The target is ribonuclease H from *Tilletia laevis*, and the binder is an 80-residue minibinder.

Target sequence: MKAEVGESKEEAIETHRTALLDSFEDTVHVYTDGSGIDGRYGAATYAANGYLVEGGYDGVKIPLGTKSTVYRAETTALHYTLATMPAEQKAHVWSDSQALLHAINSGPASDYMVRAIQDRWEELGDKVRISWIPGHMGVIGNEAVDEEAKEAARMPCDEELQEAASLKLAAARSM

Starting binder sequence: QDVFELEDEFAQHFQALAERLLNGDDDDELKEELEEKLEEIAEEAEEILEDEDSDSESRGIARMILIEYRGIMVLAERKR

Computed backbone of the complex, before any changes:
């Protein structure tokens, strides 16, 4: 299995339109993205057609704090999507990261998270497709998830929330 | 209503709203009017999917409309 990376932006946009028109009723379309804003990073997913990726929700915002990159955030979003995908779910997963999709296509990756994507996708099988779409070219599902990833980047990450709670507890205990 | 006419109507209003959202247009009243038109069209698409007699081509078009409608409404909320 190979992720579909069109030779041109126009080809990728046409592939996306055709996939929406031709998809089966039970195919979920999931957009994934990672973003950086003001030195902070976030990942997001968005399931577009009312099918939920997991747990009865349309998608997720994953704040990553400052110790990440845009590439890592995009990788996190795609990994989360596949890791939480029900085994029987037909899905088409969209990413604007050519670098990530080329890494996925380049044989067994040395990067742990890219390897986890490859292994999980092999488990899911060909009922899950992964395709590239160009960023910032008006593919609305991608533009929507980009905004969700920017919002995730502004949110406190789990480590920051846990540290804040510990400091709050310590302050409450002091006289 | 003919599903191809519904698709054409959707495409017109969708393109108009998308251009304004992506270019940072500040005409909030026009964007709200476009959103209302798209909502009406999305409701018709939902009716097509609820109708057991709709053929597969009509269902495909209706699903595409709903997918794109949900996406543009997420984008519109973030751009407000």
């Amino acid at each position: 299995m190979k992720a579909e990376v069109g030779e041109s932006k126009e080809e990728a946009i046409e592939t996306h339109r055709t996939a929406l028109l031709d998809s089966f009723e039970d195919t979920v379309h999931v957009y994934t993205d990672g973003s950086g804003i003001d030195g902070r990073y976030g990942a997001a997913t968005y399931a577009a057609n009312g099918y939920l990726v997991e747990g009865g929700y349309d998608g997720v915002k994953i704040p990553l704090g400052t110790k990440s990159t845009v590439y890592r955030a995009e990788t996190t979003a795609l990994h989360y999507t596949l890791a939480t995908m029900p085994a029987e779910q037909k899905a088409h997963v969209w990413s604007d990261s050519q670098a990530l999709l080329h890494a996925i296509n380049s044989g067994p990756a040395s990067d742990y998270m890219v390897r986890a994507i490859q292994d999980r996708w092999e488990e899911l099988g060909d009922k899950v497709r992964i395709s590239w779409i160009p960023g910032h070219m008006g593919v609305i599902g991608n533009e929507a998830v980009d905004e969700e990833a920017k919002e995730a980047a502004r949110m406190p990450c789990d480590e920051e929330l846990q540290e804040a709670a510990s400091l709050k507890l310590a302050a409450a205990r002091s006289m | 209503q003919d599903v191809f006419e519904l698709e054409d109507e959707f495409a017109q209003h969708f393109q108009a709203l998308a251009e304004r959202l992506l270019n940072g247009d500040d005409d909030d009243e026009l964007k709200e009017e476009l959103e209302e038109k798209l909502e009406e069209i999305a409701e018709e698409a939902e009716e097509i999917l609820e109708d057991e007699d709709s053929d597969s081509e009509s269902r495909g078009i209706a699903r595409m409309i709903l997918i794109e409608y949900r996406g543009i409404m997420v984008l519109a909320e973030r751009k407000r």

Every structure and outcome here is computed: the verdicts come from predicted interface scores, not from measured affinities.

## Variant 1: I72N

Ile72 sits on the binder's helix 3, where its greasy side chain packs on Ile140 of the target. The mutation puts a polar asparagine there. What happens to binding if we go with I72N?

Prediction: It gets much weaker, so the starting design remains the best design so far. The model gives no reliable placement for Asn72, so there are no new contacts to read. The likely reason is polarity: asparagine is a poor partner for a hydrophobic residue such as Ile140.

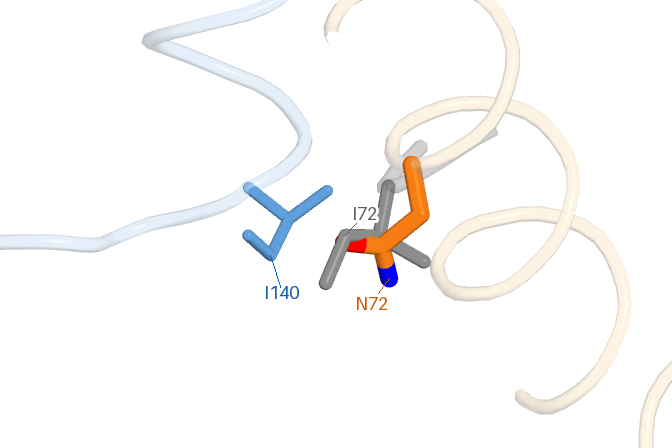
Close-up of I72N with the target's Ile140; the old side chain is gray, the new one orange and the target's residue blue. These views use one predicted model apiece and draw its polar contacts as dashes; the discussion ignores those that don't recur across predictions.

## Variant 2: L22H and R70W

Two mutations arrive together. Leu22, on helix 1, packs on the target's Glu143. Arg70, on helix 3, makes a backbone hydrogen bond to the target's Tyr46, while its side chain hydrogen-bonds to the backbone of Ala48. What would you expect L22H with R70W to do to the strength of binding, if anything?

Prediction: Weaken it, plainly. The best design so far is unchanged. His22 finds no lasting contact on the target, and Trp70 swings its packing to Leu52 and Gly55, with both of Arg70's hydrogen bonds gone. Nearby, Ile67 gains a backbone hydrogen bond to Tyr46, but Glu68 loses its packing on Leu20. Tryptophan is bulky and offers far less hydrogen bonding than arginine, which may be part of the problem, but the pair can't be separated here.

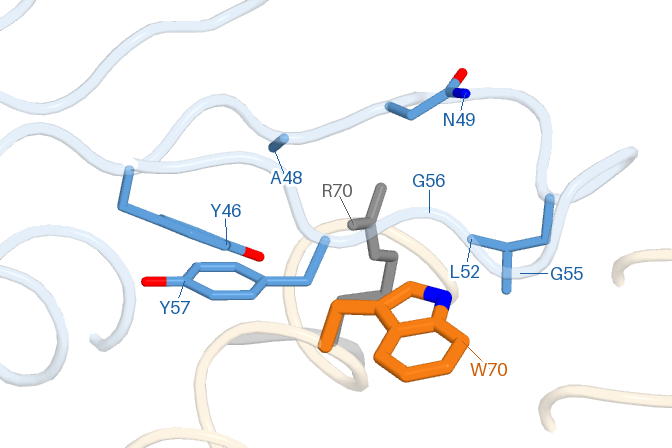
Close-up of R70W with target residues including Tyr46, Ala48, Leu52 and Gly55.

## Variant 3: R63Q and E68D

Both residues are on helix 3. Arg63 forms a salt bridge with the target's Glu25, packs on it, and hydrogen-bonds through its side chain to the backbone of Ser23. Glu68 packs on the target's Leu20. Weaker or stronger: the binder with R63Q and E68D?

Prediction: Weaker, by a large margin, and the best design so far stands. Neither new side chain is placed with confidence, so the contacts can't explain the loss or divide it between the two mutations. One possibility is that aspartate, being shorter than glutamate, no longer covers Leu20.

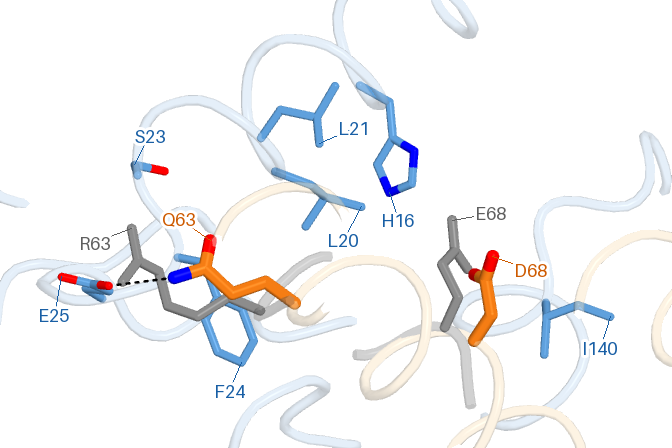
Close-up of R63Q and E68D with target residues including Leu20, Ser23, Phe24 and Glu25.

## Variant 4: R70H

Arg70 comes up again, this time alone. Its backbone bonds to the target's Tyr46 and its side chain to the backbone of Ala48. Does R70H improve binding, or is it a liability?

Prediction: Neither; it is about neutral, and the best design so far keeps Arg70. His70 retains the backbone hydrogen bond to Tyr46 but loses the side-chain one to Ala48. That suggests the lost bond is worth little in the model.

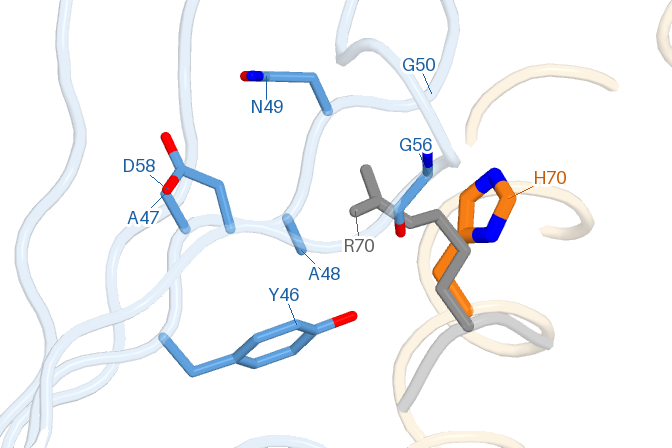
Close-up of R70H with target residues including Tyr46, Ala48, Asn49 and Asp58.

## Variant 5: R70K

The same position now takes lysine, which keeps arginine's positive charge on a different end group. The contacts at stake are again those with Tyr46 and Ala48. Where does the R70K variant stand relative to the best design so far in terms of binding the target?

Prediction: Roughly level with it, so Arg70 is kept. Lys70 lies near the stretch from Tyr46 to Gly50 without a firm contact to any of it. Together with the histidine result, this suggests that position 70 tolerates other polar side chains.

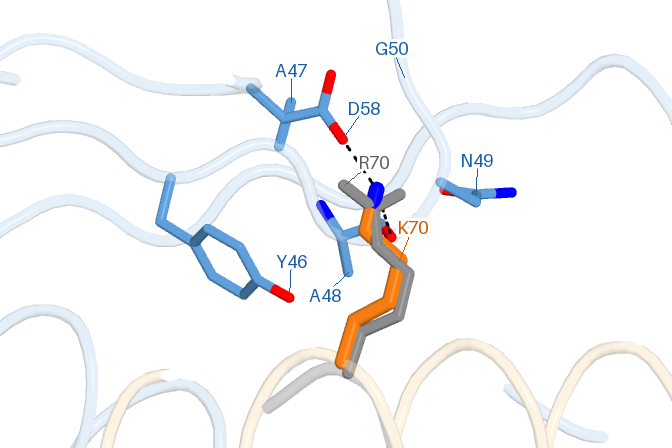
Close-up of R70K with target residues including Tyr46, Ala48, Asn49 and Asp58.

## Variant 6: R63N

Arg63 reaches the target's Glu25 with a salt bridge and Ser23 with a hydrogen bond. Asparagine is shorter and uncharged. True or false: R63N would boost the binder's affinity for the target.

Prediction: True, affinity goes up, and this variant becomes the best design so far. The salt bridge disappears, but Asn63 hydrogen-bonds to Ser23, and Leu49 on helix 2 now packs on Glu25. Perhaps the smaller side chain leaves room for Leu49. The binder's Arg59 still pairs with Glu25, so that charge is not left unanswered.

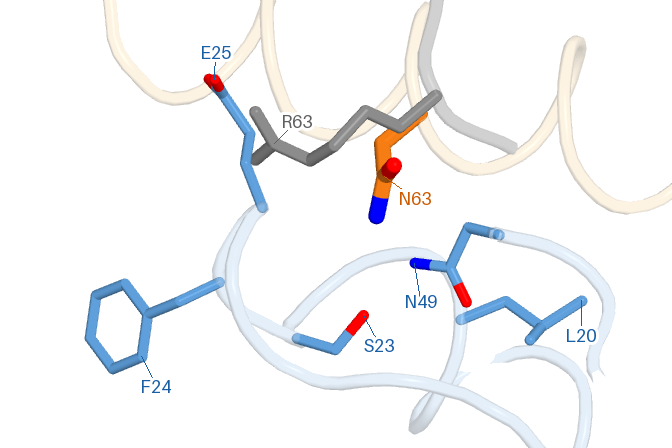
Close-up of R63N with target residues including Ser23, Phe24 and Glu25.

## Variant 7: F14W and I67L

Phe14, on helix 1, packs on the target's Ile140. Ile67, on helix 3, packs on Leu20, His29, Ala48 and Asn49. Both mutations keep the side chains largely hydrophobic but change their size or shape. What happens to binding if we go with F14W and I67L?

Prediction: It becomes far weaker, and the design with Asn63 remains the best so far. Neither new residue has a trustworthy placement. A poor fit of the new shapes is a reasonable guess, but nothing shows which mutation matters more.

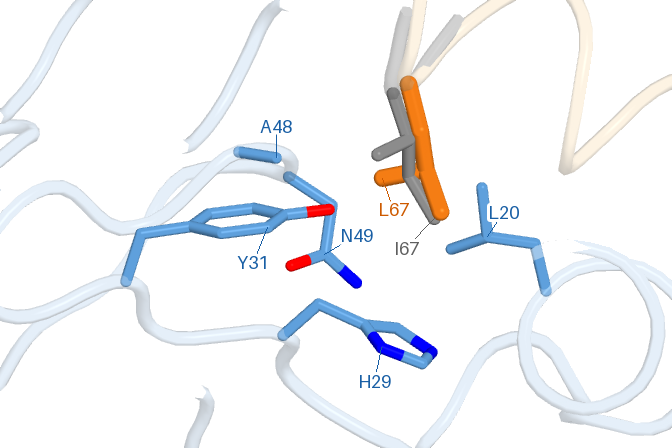
Close-up of I67L with target residues Leu20, His29, Tyr31, Ala48 and Asn49.

## Variant 8: F14V and N63E

Phe14 packs on the target's Ile140, and Asn63 hydrogen-bonds to its Ser23. The first mutation trims a hydrophobic side chain; the second introduces a negative charge. What would you expect F14V with N63E to do to the strength of binding?

Prediction: Weaken it, so neither mutation is carried forward. Val14 still packs on Ile140, but Ala18 no longer does. Glu63 packs on Phe24 in place of the bond to Ser23, and Leu49 lets go of Glu25. A negative charge close to the target's Glu25 is a likely handicap, though the smaller Val14 may share the blame.

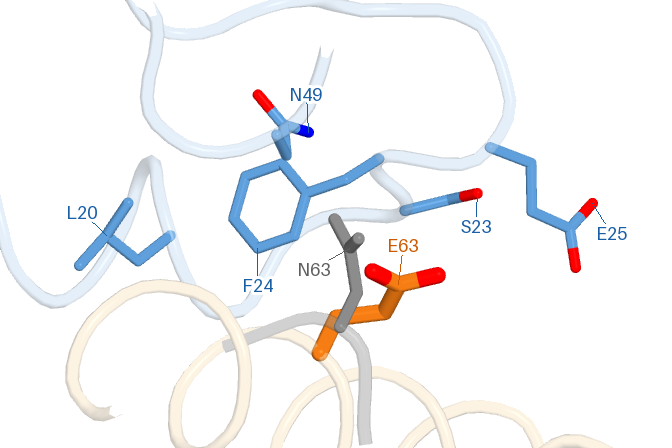
Close-up of N63E with target residues including Ser23, Phe24 and Glu25.

## Variant 9: G71S

Gly71, on helix 3, has no side chain to offer; its backbone hydrogen-bonds to the target's Tyr46. Weaker or stronger: the binder with G71S?

Prediction: Stronger, and the design with Ser71 becomes the best so far. The backbone bond survives, while the serine adds a hydrogen bond to Tyr46 and packs on both Tyr46 and Ile140. Leu75 also comes to pack on Ile140. A small polar side chain seems to use space that glycine leaves empty.

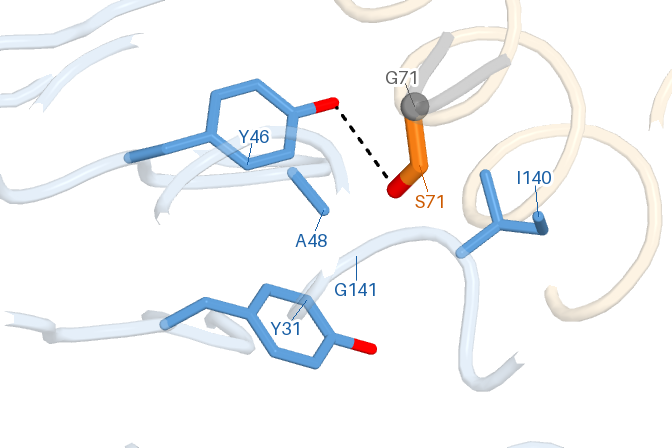
Close-up of G71S with target residues including Tyr46 and Ile140.

## Variant 10: M73I

Met73 is on helix 3 but makes no lasting contact with the target. Does M73I improve binding, or is it a liability?

Prediction: Neither; binding is roughly unchanged, and Met73 stays. Ile73 makes no lasting contact either. The only listed change is that Lys79 loses its packing on the target's Glu147. Swapping one hydrophobic residue for another away from the contacts probably matters little.

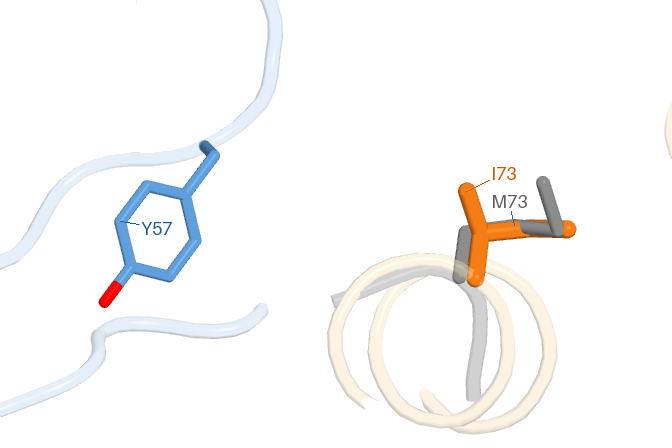
Close-up of M73I with the target's Tyr57.

## Variant 11: L49H

Leu49, on helix 2, packs on the target's Glu25. Histidine is more polar. Where does the L49H variant stand relative to the best design so far?

Prediction: About level with it, so Leu49 is kept. His49 only grazes Glu25, while Asn63 gains a side-chain hydrogen bond to the backbone of Leu20. Leucine's packing on a charged residue may simply be worth little, so it may not be what made R63N helpful.

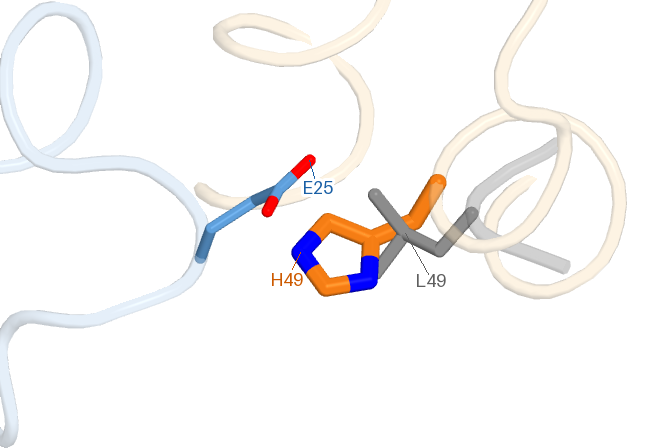
Close-up of L49H with the target's Glu25.

## Variant 12: D28Y

Asp28, on helix 2, has no lasting contact with the target. Tyrosine is much larger and aromatic. True or false: D28Y would boost the binder's affinity for the target.

Prediction: False; affinity stays about level, and the best design so far keeps Asp28. Tyr28 finds no lasting contact either, so even a large side chain appears to gain nothing here.

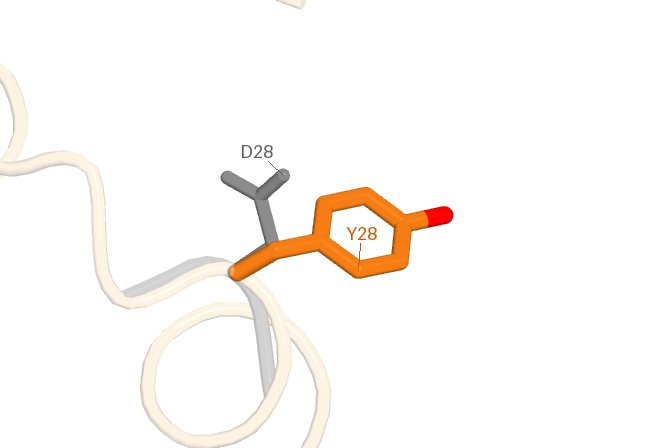
Close-up of D28Y, with no target residue close enough to be drawn.

## Variant 13: R78N

Arg78, near the end of helix 3, forms a salt bridge with the target's Glu148 and packs on Glu147 and Glu151. It also lies close to the target's Lys61, another positive charge. What happens to binding if we go with R78N?

Prediction: Nothing much, and Arg78 stays. Asn78 hydrogen-bonds to Glu148 and to the backbone of Ala144, and still packs on Glu147. Losing the salt bridge may be offset by these bonds and by relief from Lys61.

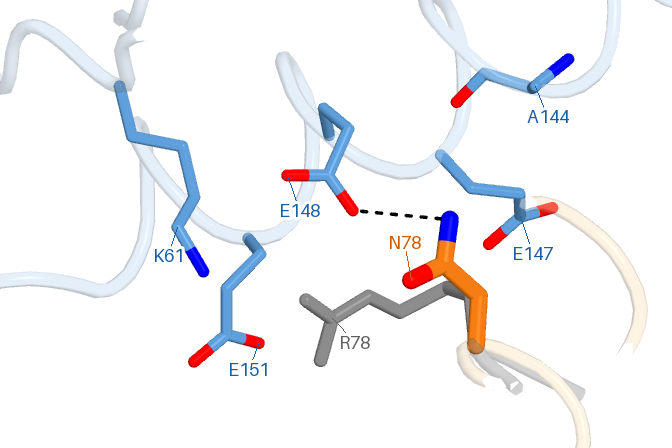
Close-up of R78N with target residues including Lys61, Ala144, Glu147 and Glu148.

## Variant 14: A18P

Ala18 lies within helix 1 and packs on the target's Ile140. What would you expect A18P to do to the strength of binding?

Prediction: Weaken it, so Ala18 is retained. Pro18 still packs on Ile140, but Leu75 loses Ile140 and Glu143 and packs on Glu147 instead. Proline tends to disrupt helices, so the harm probably comes through the binder's shape rather than the direct contact.

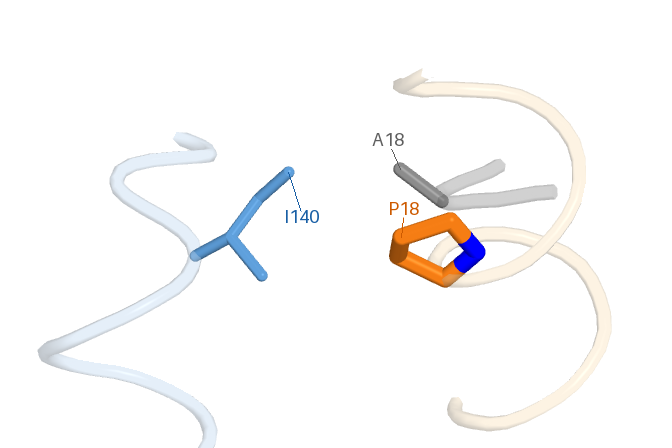
Close-up of A18P with the target's Ile140.

## Variant 15: E68D

This mutation appeared earlier with R63Q; now it stands alone. Glu68 packs on the target's Leu20, and aspartate keeps the charge on a shorter side chain. Weaker or stronger: the binder with E68D?

Prediction: Weaker, by a wide margin, and Glu68 stays. Asp68 hardly reaches Leu20. Met64 gains packing on the target's Arg17, but Arg78 loses Glu151. The shorter reach is the likeliest cause, and it may have contributed to the earlier double mutant's loss too.

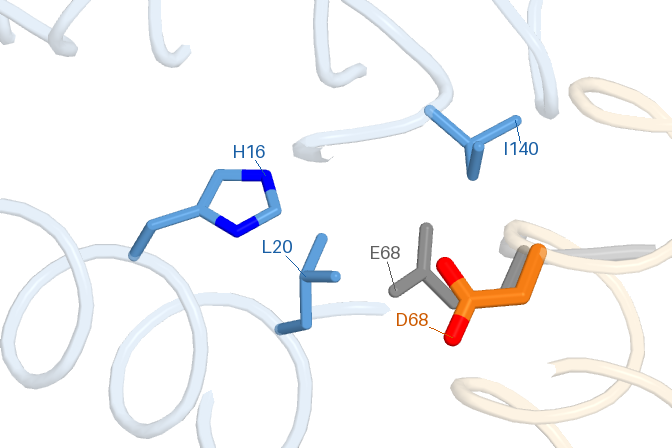
Close-up of E68D with target residues His16, Leu20 and Ile140.

## Variant 16: L75D and K79Q

Leu75 packs on the target's Ile140, Glu143 and Ala144. Lys79, further along helix 3, packs on Glu147 and forms a salt bridge with it. Does the pair L75D and K79Q improve binding, or is it a liability?

Prediction: It's a serious liability, and the best design so far is unchanged. Neither new side chain has a dependable placement. Asp75 would put a negative charge near Glu143, a plausible cause, but the share due to K79Q is unknown.

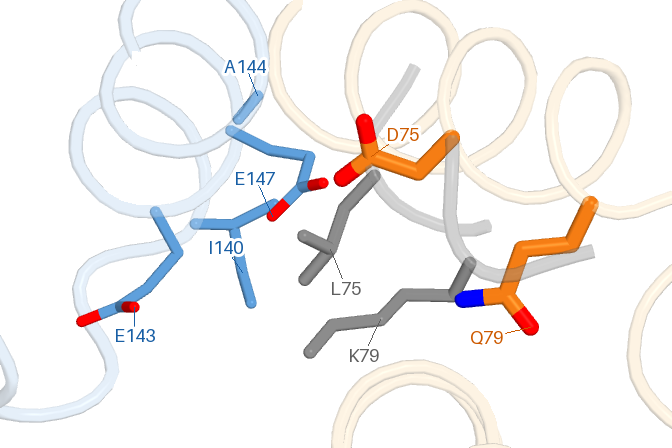
Close-up of L75D and K79Q with target residues Ile140, Glu143, Ala144 and Glu147.

## Variant 17: G60K and M64Y

Gly60, on helix 3, comes near the target's Leu20 and Leu21 with little real contact. Met64 packs on both leucines. Where does the variant with G60K and M64Y stand relative to the best design so far?

Prediction: Ahead of it, so both mutations are carried forward. Lys60 now packs on the target's Asp22, and Tyr64 keeps the packing on Leu20 and Leu21. Lysine's positive charge suits a spot beside an aspartate, but the two contributions can't be told apart.

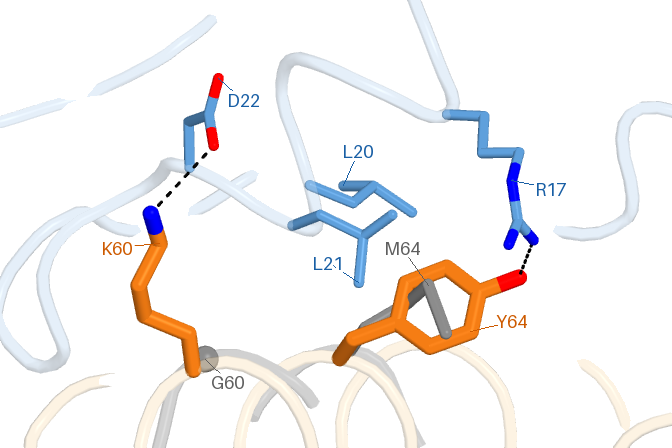
Close-up of M64Y and G60K with target residues Arg17, Leu20, Leu21 and Asp22.

## The overall best

This last variant is the overall best, predicted to bind far better than the starting design. It carries R63N, G71S, G60K and M64Y.

Final binder sequence: QDVFELEDEFAQHFQALAERLLNGDDDDELKEELEEKLEEIAEEAEEILEDEDSDSESRKIANYILIEYRSIMVLAERKR

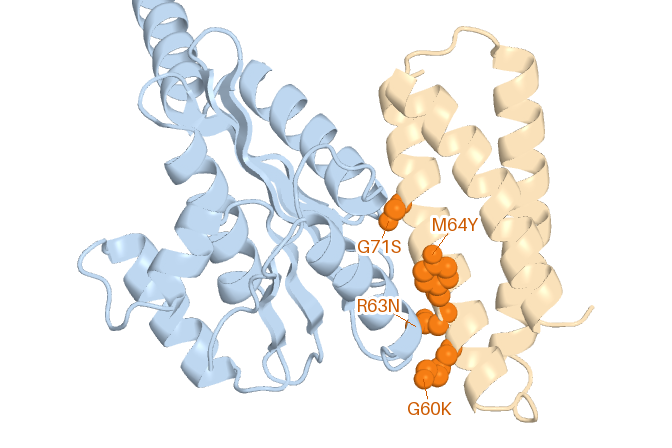
The whole final complex, with the target in pale blue, the binder in pale orange, and the side chains that differ from the start as orange spheres.

## What this target wants from a binder

The predictions favor a hydrophobic patch facing the target's Ile140, built from Phe14, Ala18, Ile72 and Leu75. Polar Asn72 is predicted to be very costly, and proline at 18 is best avoided. Charged Asp75 and changes at Phe14 were tried only in losing pairs, so those warnings are less certain.

Around the target's Leu20 and Leu21, they favor Ile67, a full-length Glu68 and a large side chain at 64. Shortening Glu68 is strongly disfavored; I67L comes with more doubt, having been tried only beside F14W.

Near the target's Tyr46, a small serine at 71 is favored over glycine. Position 70 accepts arginine, histidine or lysine, while tryptophan fared poorly alongside L22H.

Charge matters at the edges. Arg59 faces the target's Glu25, Lys60 sits by Asp22, and Lys79 pairs with Glu147. Position 63 favors a short, neutral asparagine over arginine, while glutamine and glutamate each lost in company. Position 78 tolerates either arginine or asparagine. Positions 28, 49 and 73 seem to matter little, at least for the changes tried.